# Editing a minibinder against a Francisella LysR regulator

The target is a LysR family transcriptional regulator from Francisella.

Target sequence: MSQTFEKVVDKNVIEGTRYFISLVDLGSYTAVKNYYSVEISTVRNKLELLESYLGVKLTTPSRNKIDITDDGKKYYLSCNKARLYSQCLY

Starting binder sequence: MSEVEKELEKIANLAEKFLKEGDKEDFIFVVLLGGHKILALLTEKNGKSAGFELAEKFVKIALEIMKEEKSPEKIAKKIKEKIKKELGI

The predicted pose of the binder on its target:
């Protein structure tokens, strides 16, 4: 993996945001992989790119469920507010 | 050029690209993500939870510009100018 590319905003970091939102909404990596028709490793890798870019952890490992950090909850709310604002402007 | 200004330039360029491609949701997310990154570069106080409200403000600024401006190039330029003014840089 190239270390320099993990800190640059690009389409992969944007996809990581979509995967993160869906992970919160759907509640499992399996649901996200099925929704996007990708591998679980792709979901995990793009979430890691997002976390590296932002400099924060959004999730933590859990036995049966995704644990969302406090920063993750705040980021999730921020994303949904931004999407809501964009719907108002059309 | 500072790290903040360099990152803002990257954010503006990618935002312009997404607008040209018609990817409005990607455009919104790059402005939001970029806002978080810029706040993280400025201070620890604004780089985590405290920065979410300001990053949302950058999205609102971008959307207000889009009400009056249709050119992706001009939108990206105005976003960069307004964010620099908001941050005092």
């Amino acid at each position: 993996m190239s270390q320099t590319f993990e800190k640059v905003v690009d389409k992969n970091v944007i996809e990581g945001t979509r995967y993160f939102i869906s992970l919160v909404d759907l509640g499992s990596y399996t649901a996200v992989k099925n929704y996007y028709s990708v591998e679980i490793s792709t979901v995990r890798n793009k979430l890691e790119l997002l976390e590296s870019y932002l400099g924060v952890k959004l999730t933590t490992p859990s036995r049966n469920k995704i644990d969302i950090t406090d920063d993750g909850k705040k980021y999730y709310l921020s994303c949904n507010k931004a999407r809501l604002y964009s719907q108002c402007l059309y | 050029m500072s790290e903040v200004e360099k990152e803002l330039e990257k954010i503006a360029n990618l935002a312009e690209k997404f607008l040209k491609e018609g990817d409005k949701e990607d455009f919104i997310f790059v402005v939001l993500l970029g806002g978080h990154k810029i706040l993280a570069l400025l201070t620890e106080k604004n780089g985590k939870s405290a920065g979410f409200e300001l990053a949302e403000k950058f999205v609102k600024i971008a959307l207000e510009i889009m009400k009056e401006e249709k050119s992706p190039e001009k939108i990206a330029k105005k976003i960069k100018e307004k964010i620099k003014k908001e941050l005092g840089i």

All structures and binding outcomes here come from computation, and none has been measured.

## Design 1: valine in place of Phe52, alanine in place of Leu63

On the binder's third helix, Phe52 rests against the target's Lys74 and Tyr75, and Leu63 against its Tyr85, Ser86 and Leu89. Does shrinking both strengthen, weaken or preserve binding?

Result: Preserves it, by this prediction. The starting binder remains the incumbent, the best design so far.

Val52 only grazes the target, and Ala63 keeps just Tyr85. The binder's second helix picks up target Leu89, which may compensate.

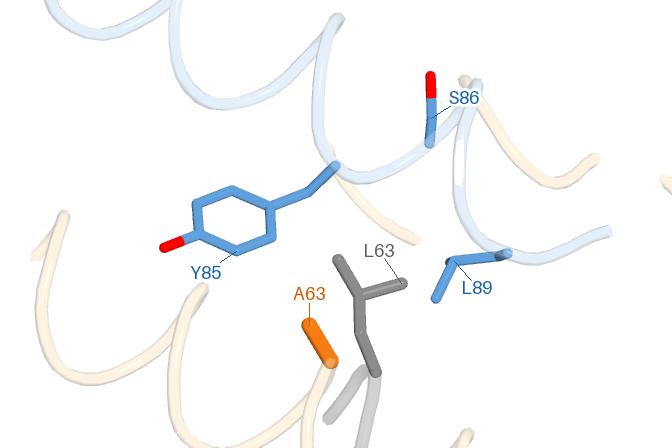
Alanine in place of Leu63, with the old side chain gray, the new one orange, and target Tyr85, Ser86 and Leu89 blue. These views use one predicted model apiece and draw its polar contacts as dashes; the description keeps to bonds found in a majority of the models.

## Design 2: alanine in place of Lys24, isoleucine in place of Phe29, aspartate in place of Glu56

Binder Lys24 brushes the target's Tyr90, Phe29 nestles among its Ile14, Thr17, Ile21, Cys79 and Arg83, and Glu56 pairs with its Lys81. Imagine a binder differing only by these edits: how would its affinity compare?

Result: Far lower predicted affinity than the incumbent.

No reliable bound arrangement emerges. Losing the well-surrounded Phe29 ring is a plausible cause, though the edits cannot be separated.

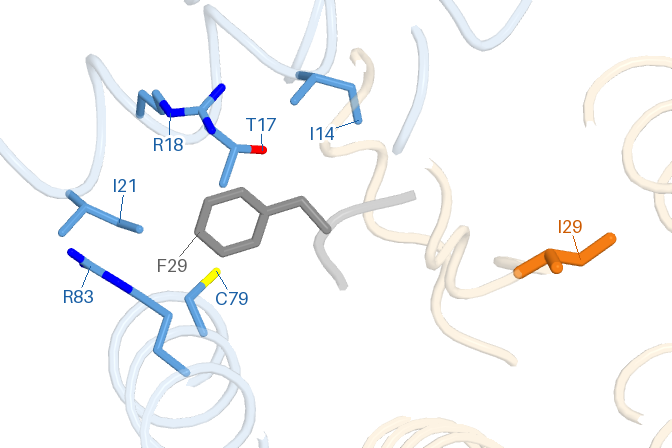
Isoleucine in place of Phe29, overlaid on the earlier pose beside target Ile14, Ile21, Cys79 and Arg83.

## Design 3: valine in place of Glu7, lysine in place of Val59

Glu7, on the binder's first helix, hydrogen-bonds to target Tyr53, while Val59, on its third, touches target Ala82. Were the binder to carry both edits, how would it fare?

Result: Predicted to be far worse than the incumbent.

Val7 makes no lasting contact, and Lys59 still meets target Ala82. The lost hydrogen bond and a charge beside a nonpolar residue could both contribute.

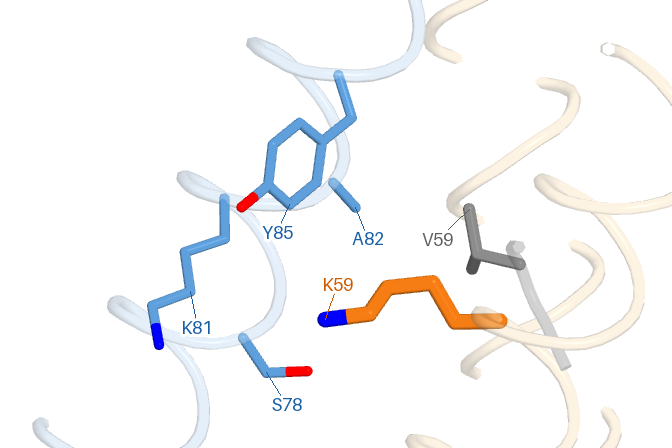
Lysine in place of Val59, near target Lys81, Ala82 and Tyr85.

## Design 4: glutamine in place of Glu7, isoleucine in place of Leu14, arginine in place of Leu33

Binder Glu7 bonds to the target's Tyr53, Leu14 touches its Val9 and Asp10, and Leu33, on the second helix, meets its Val13, Ile14, Tyr53, Leu54 and Tyr75. Is this variant a stronger binder than the incumbent?

Result: No, it is predicted to be far weaker.

The binder cannot be placed with confidence. Arg33 probably forces a charge into a hydrophobic patch, although that edit is not isolated.

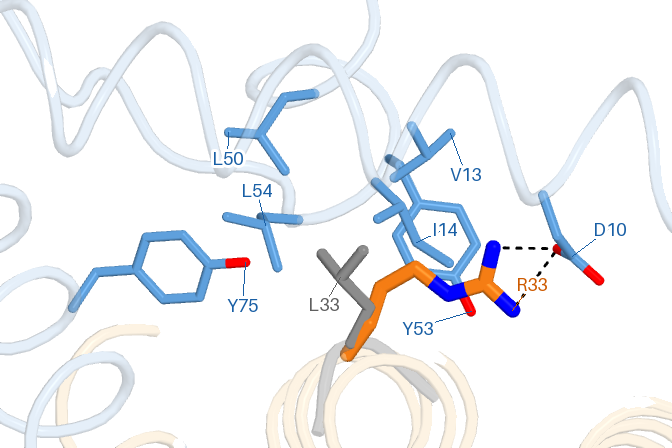
Arginine in place of Leu33, near target Val13, Ile14, Tyr53, Leu54 and Tyr75.

## Design 5: aspartate in place of Glu7, glutamate in place of Lys37

Binder Glu7 hydrogen-bonds to target Tyr53, and Lys37, on the second helix, to that tyrosine's backbone. How do these edits alter the interaction?

Result: Its predicted strength is essentially unaltered, and the incumbent stays.

The shorter Asp7 loses target Tyr53, but Glu37 bonds to it and to the target's Val9 backbone. One carboxylate seems to stand in for another.

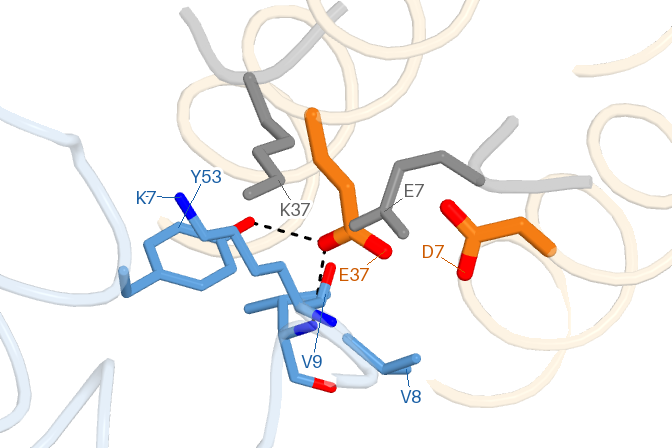
Aspartate in place of Glu7 and glutamate in place of Lys37, near target Val8, Val9 and Tyr53.

## Design 6: lysine in place of Glu3, isoleucine in place of Lys48

Binder Glu3 has no steady partner, and Lys48, on the third helix, skims target Val56 and Asp71. Do these edits strengthen, weaken or preserve binding?

Result: They strengthen it, by this prediction, and both carry forward.

Ile48 settles against target Val56, Asp71, Lys74 and Tyr75, and its backbone bonds to Asp71. Lys3 only brushes target Glu6, so nonpolar packing is the likelier, though unproven, explanation.

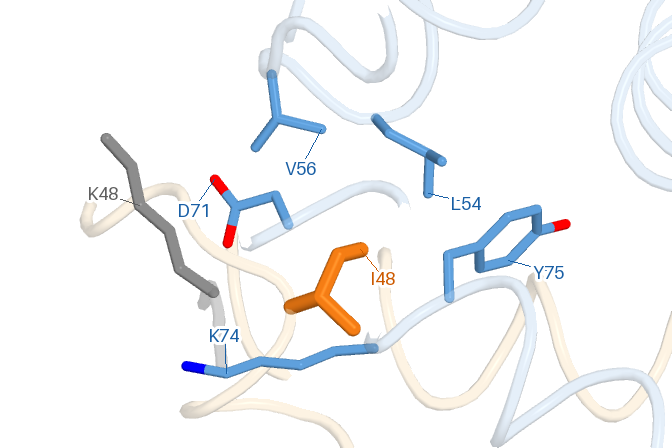
Isoleucine in place of Lys48, near target Val56, Asp71, Lys74 and Tyr75.

## Design 7: methionine in place of Phe18, glycine in place of Ser49

Phe18, on the binder's first helix, touches the target's Lys11 and Ile14, while binder Ser49 hydrogen-bonds to target Lys74. With only these edits, how would affinity compare?

Result: Comparable predicted affinity, so neither is kept.

Met18 retains only target Lys11, and Gly49 gives up the hydrogen bond. Neither lost contact appears essential.

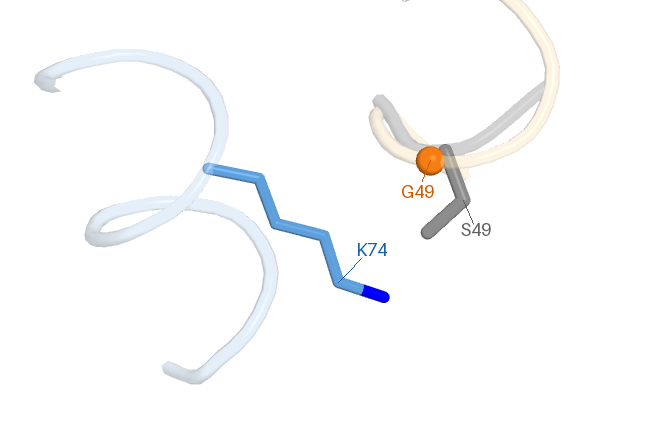
Glycine in place of Ser49, beside target Lys74.

## Design 8: valine in place of Phe29, tyrosine in place of Phe52

Binder Phe29 sits among the target's Ile14, Thr17, Arg18, Ile21, Cys79 and Arg83, and Phe52 now touches its Leu77 and Ser78. How would a binder carrying both edits fare?

Result: Predicted to be worse than the incumbent.

Val29 reaches only target Ile14 and Thr17, and binder Glu25 loses its salt bridge to target Arg18. An underfilled pocket probably outweighs Tyr52's new bond to the target's Lys74 backbone.

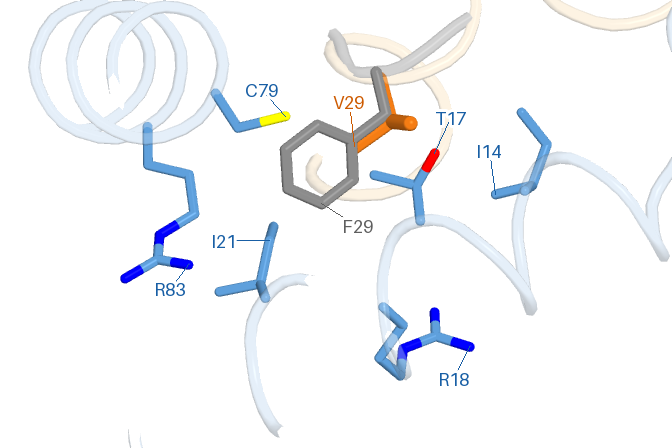
Valine in place of Phe29, near target Ile14, Thr17, Ile21 and Arg83.

## Design 9: alanine in place of Lys10

Lys10, on the binder's first helix, leans on target Val8. Is the alanine variant a stronger binder than the incumbent?

Result: Yes, stronger as modelled, and Ala10 carries forward.

Alanine still touches Val8, so the long charged side chain seems unnecessary. Far away, binder Asn46 and Ser49 gain hydrogen bonds to target Asp71, but the local contacts do not explain the improvement.

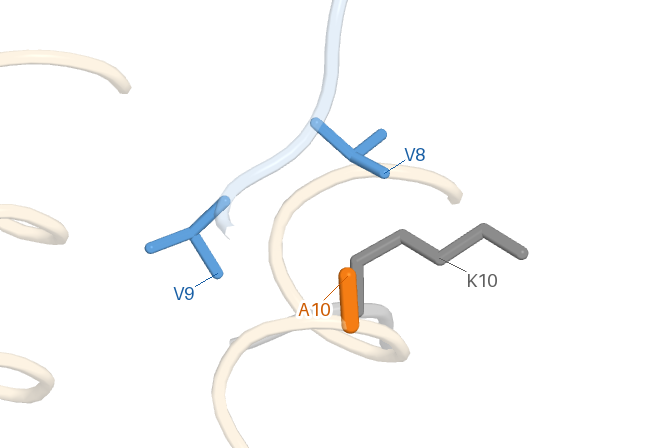
Alanine in place of Lys10, beside target Val8 and Val9.

## Design 10: tyrosine in place of Phe18, tyrosine in place of His36

Binder Phe18 contacts the target's Ile14, while His36, on the second helix, touches target Tyr75 and hydrogen-bonds to Ser78. How do two tyrosines alter the interaction?

Result: The predicted interaction is enhanced, and both edits join the incumbent.

Tyr18 keeps its partner. Tyr36 preserves histidine's contacts and also presses against target Ser78. Its larger ring may fit more snugly, but either edit could be responsible.

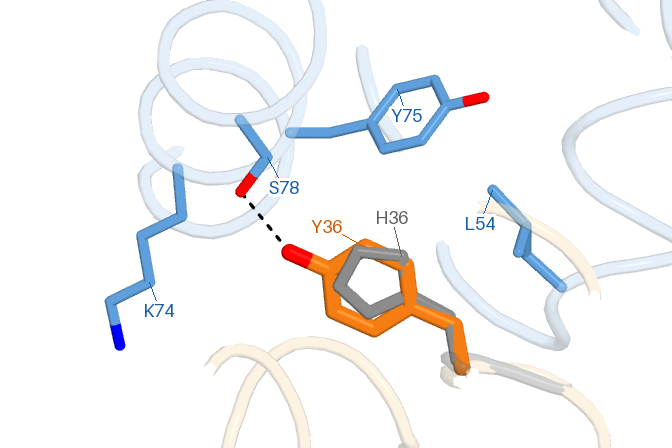
Tyrosine in place of His36, near target Leu54, Tyr75 and Ser78.

## Design 11: valine in place of Glu7, alanine in place of Leu63

Binder Glu7 now touches the target's Val8 and bonds to its Tyr53 and Val9 backbone. Leu63 meets target Tyr85 and Leu89. Does this pair strengthen, weaken or preserve binding?

Result: Weakens it, by this prediction.

Val7 keeps only target Val8, and Ala63 only Tyr85. Since Ala63 is tolerated in Design 1, suspicion falls on the missing hydrogen bonds.

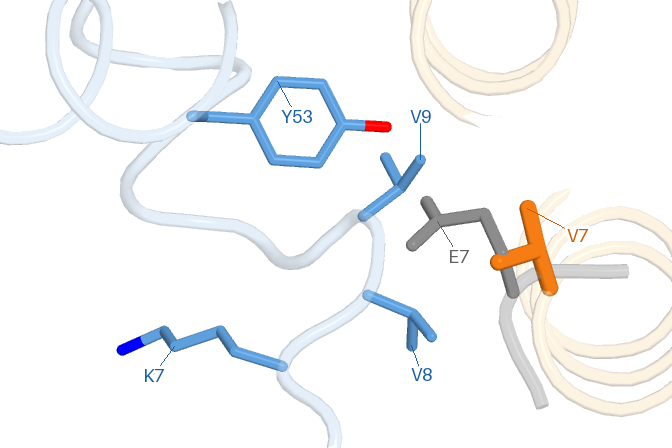
Valine in place of Glu7, near target Val8, Val9 and Tyr53.

## Design 12: lysine in place of Tyr18

Binder Tyr18 lies against target Ile14. Imagine changing only this residue: how would affinity compare?

Result: Lower predicted affinity than the incumbent.

Lys18 forms a salt bridge with target Asp10, but binder Glu7 loses several contacts. Methionine gives up Ile14 without evident cost in Design 7, so the charge may be the problem, perhaps shifting the first helix.

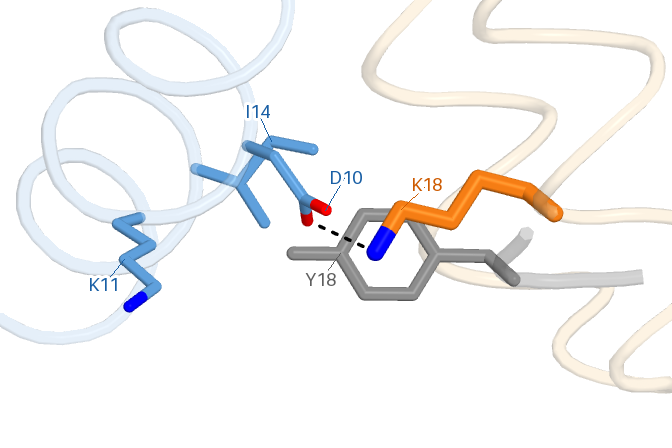
Lysine in place of Tyr18, near target Asp10, Lys11 and Ile14.

## Design 13: tyrosine in place of Glu7

Binder Glu7 links the target's Val9 backbone and Tyr53 through hydrogen bonds. Were the binder to carry tyrosine here, how would it fare?

Result: Predicted to be far worse than the incumbent.

Tyr7 still bonds to target Tyr53 but trades the Val9 backbone for that of Lys7. Binder Leu14, Phe29 and Val30 each lose a contact while other contacts form, suggesting the bulky ring disturbs the wider fit.

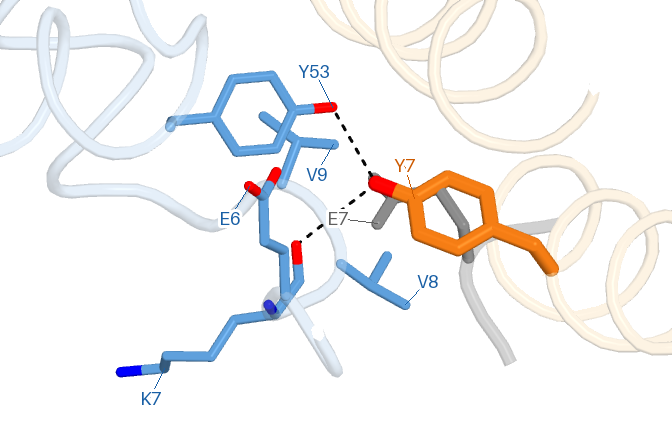
Tyrosine in place of Glu7, near target Lys7, Val8, Val9 and Tyr53.

## Design 14: leucine in place of Ile28, leucine in place of Phe52, alanine in place of Lys60

Ile28, on the binder's second helix, touches target Ala82 and Ser86. Phe52 and Lys60 merely graze target Ser78 and Tyr85, respectively. Is this variant stronger than the incumbent?

Result: Yes, stronger as modelled, and all three edits carry forward.

Leu28 adds target Tyr85 and Leu89, while Leu52 and Ala60 make little or no contact. Leucine's branching farther from the backbone may suit this surface, though no design isolates it.

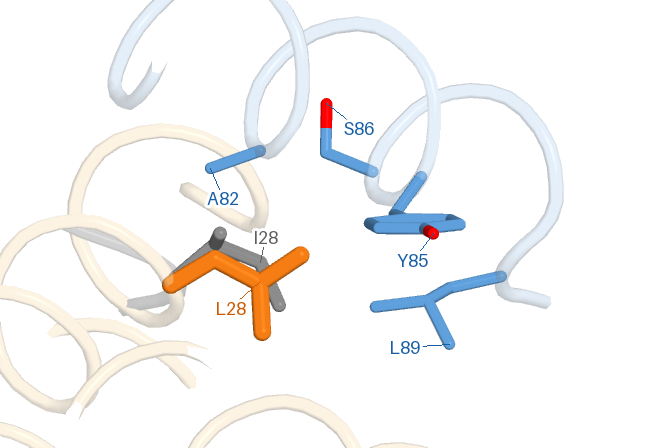
Leucine in place of Ile28, near target Ala82, Tyr85, Ser86 and Leu89.

## Design 15: arginine in place of Tyr18, asparagine in place of Leu28, glutamine in place of Met66

Binder Tyr18 covers the target's Ile14, Leu28 its Ala82, Tyr85, Ser86 and Leu89, and Met66 its Leu89. How do these edits alter the interaction?

Result: The predicted interaction is greatly diminished.

Arg18 only skims target Lys11, Asn28 holds just Ala82, and Gln66 disengages. Asn28's new bond to the Ala82 backbone apparently cannot replace so much hydrophobic packing.

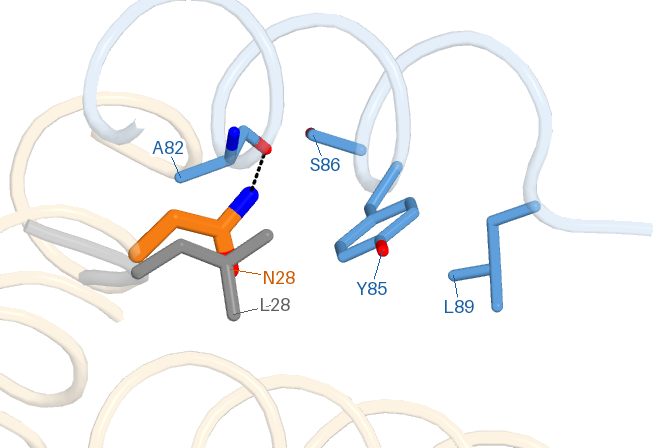
Asparagine in place of Leu28, near target Ala82, Tyr85, Ser86 and Leu89.

## Design 16: methionine in place of Ile11, tyrosine in place of Leu41

Binder Ile11 brushes target Val9, and Leu41, on the second helix, has no regular partner. Do these edits strengthen, weaken or preserve binding?

Result: They weaken it, by this prediction.

Met11 stays marginal, while Tyr41 touches target Phe5 and bonds to its backbone. These contacts do not explain the decline.

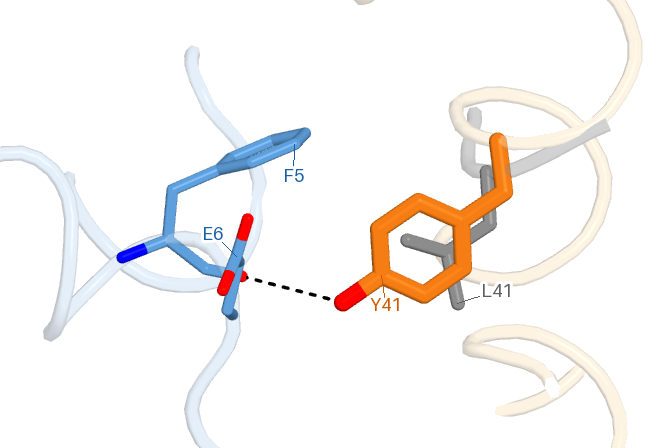
Tyrosine in place of Leu41, beside target Phe5 and Glu6.

## Design 17: tryptophan in place of Lys3, lysine in place of Asp26

Binder Lys3 makes no lasting contact. Asp26, on the second helix, touches the target's Ile14 and forms a salt bridge with its Arg18. With only these edits, how would affinity compare?

Result: Far lower predicted affinity than the incumbent.

Trp3 stays unengaged, while Lys26 puts a positive charge beside target Arg18. Turning attraction into repulsion is the likely cause.

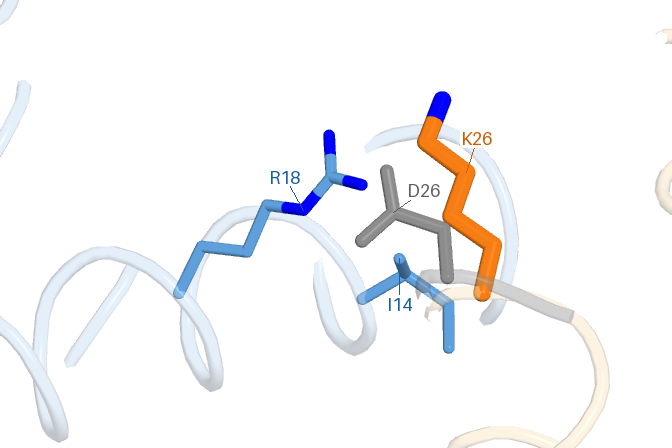
Lysine in place of Asp26, beside target Ile14 and Arg18.

## Design 18: leucine in place of Tyr36, arginine in place of Ile48, tryptophan in place of Leu63

Binder Tyr36 touches target Leu54 and Tyr75 and bonds to Ser78. Ile48 meets the target's Val56, Asp71, Lys74 and Tyr75, and Leu63 its Tyr85 and Leu89. How would a binder carrying all three edits fare?

Result: Predicted to be worse than the incumbent.

Leu36 loses the hydrogen bond, Arg48 only grazes target Asp71, and Trp63 exchanges target Leu89 for Ser86 and Cys88. Any could matter, though arginine's sparse contact echoes the binder's original Lys48.

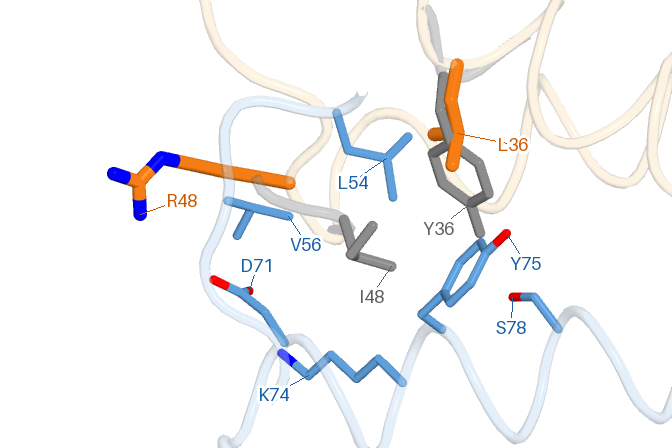
Arginine in place of Ile48 and leucine in place of Tyr36, near target Val56, Asp71, Tyr75 and Ser78.

## The resulting binder

Design 14 is the overall best, predicted to bind far better than the start. Its accumulated edits give Lys3, Ala10, Tyr18, Leu28, Tyr36, Ile48, Leu52 and Ala60.

Final sequence: MSKVEKELEAIANLAEKYLKEGDKEDFLFVVLLGGYKILALLTEKNGISAGLELAEKFVAIALEIMKEEKSPEKIAKKIKEKIKKELGI

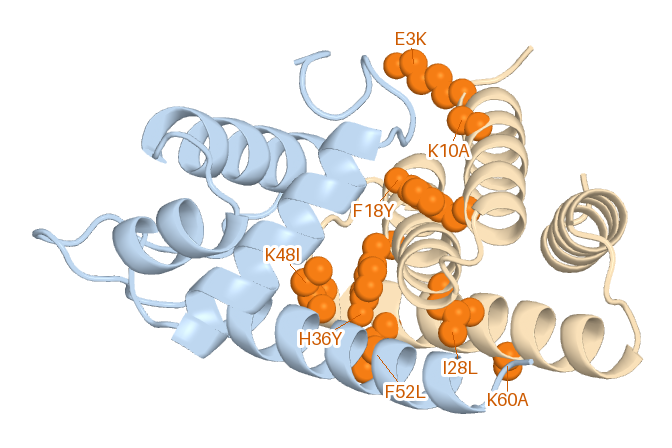
The whole final complex, with the target pale blue, the binder pale orange, and side chains that differ from the start as orange spheres.

## What this target wants

The predictions favor a hydrophobic core on the binder's second helix: phenylalanine at 29 between target Ile21 and Cys79, leucine at 33 against target Tyr53 and Tyr75, and leucine at 28 reaching target Tyr85 and Leu89. They also favor tyrosine at binder position 36, bonding to target Ser78, and isoleucine at 48. These preferences are inferred from combined edits.

Around that core, they favor an acid at binder position 26 facing target Arg18, alanine at 10, and an uncharged, bulky residue at 18. A glutamate should reach target Tyr53, from binder position 7 or possibly 37. Binder position 52 appears forgiving.

They disfavor positive charge at binder positions 18 and 26, and probably at 33, 48 and 59, along with smaller residues at 29, a polar one at 28, and valine or tyrosine at 7. A new hydrogen bond or salt bridge is no guarantee of better predicted binding, especially when established contacts are lost.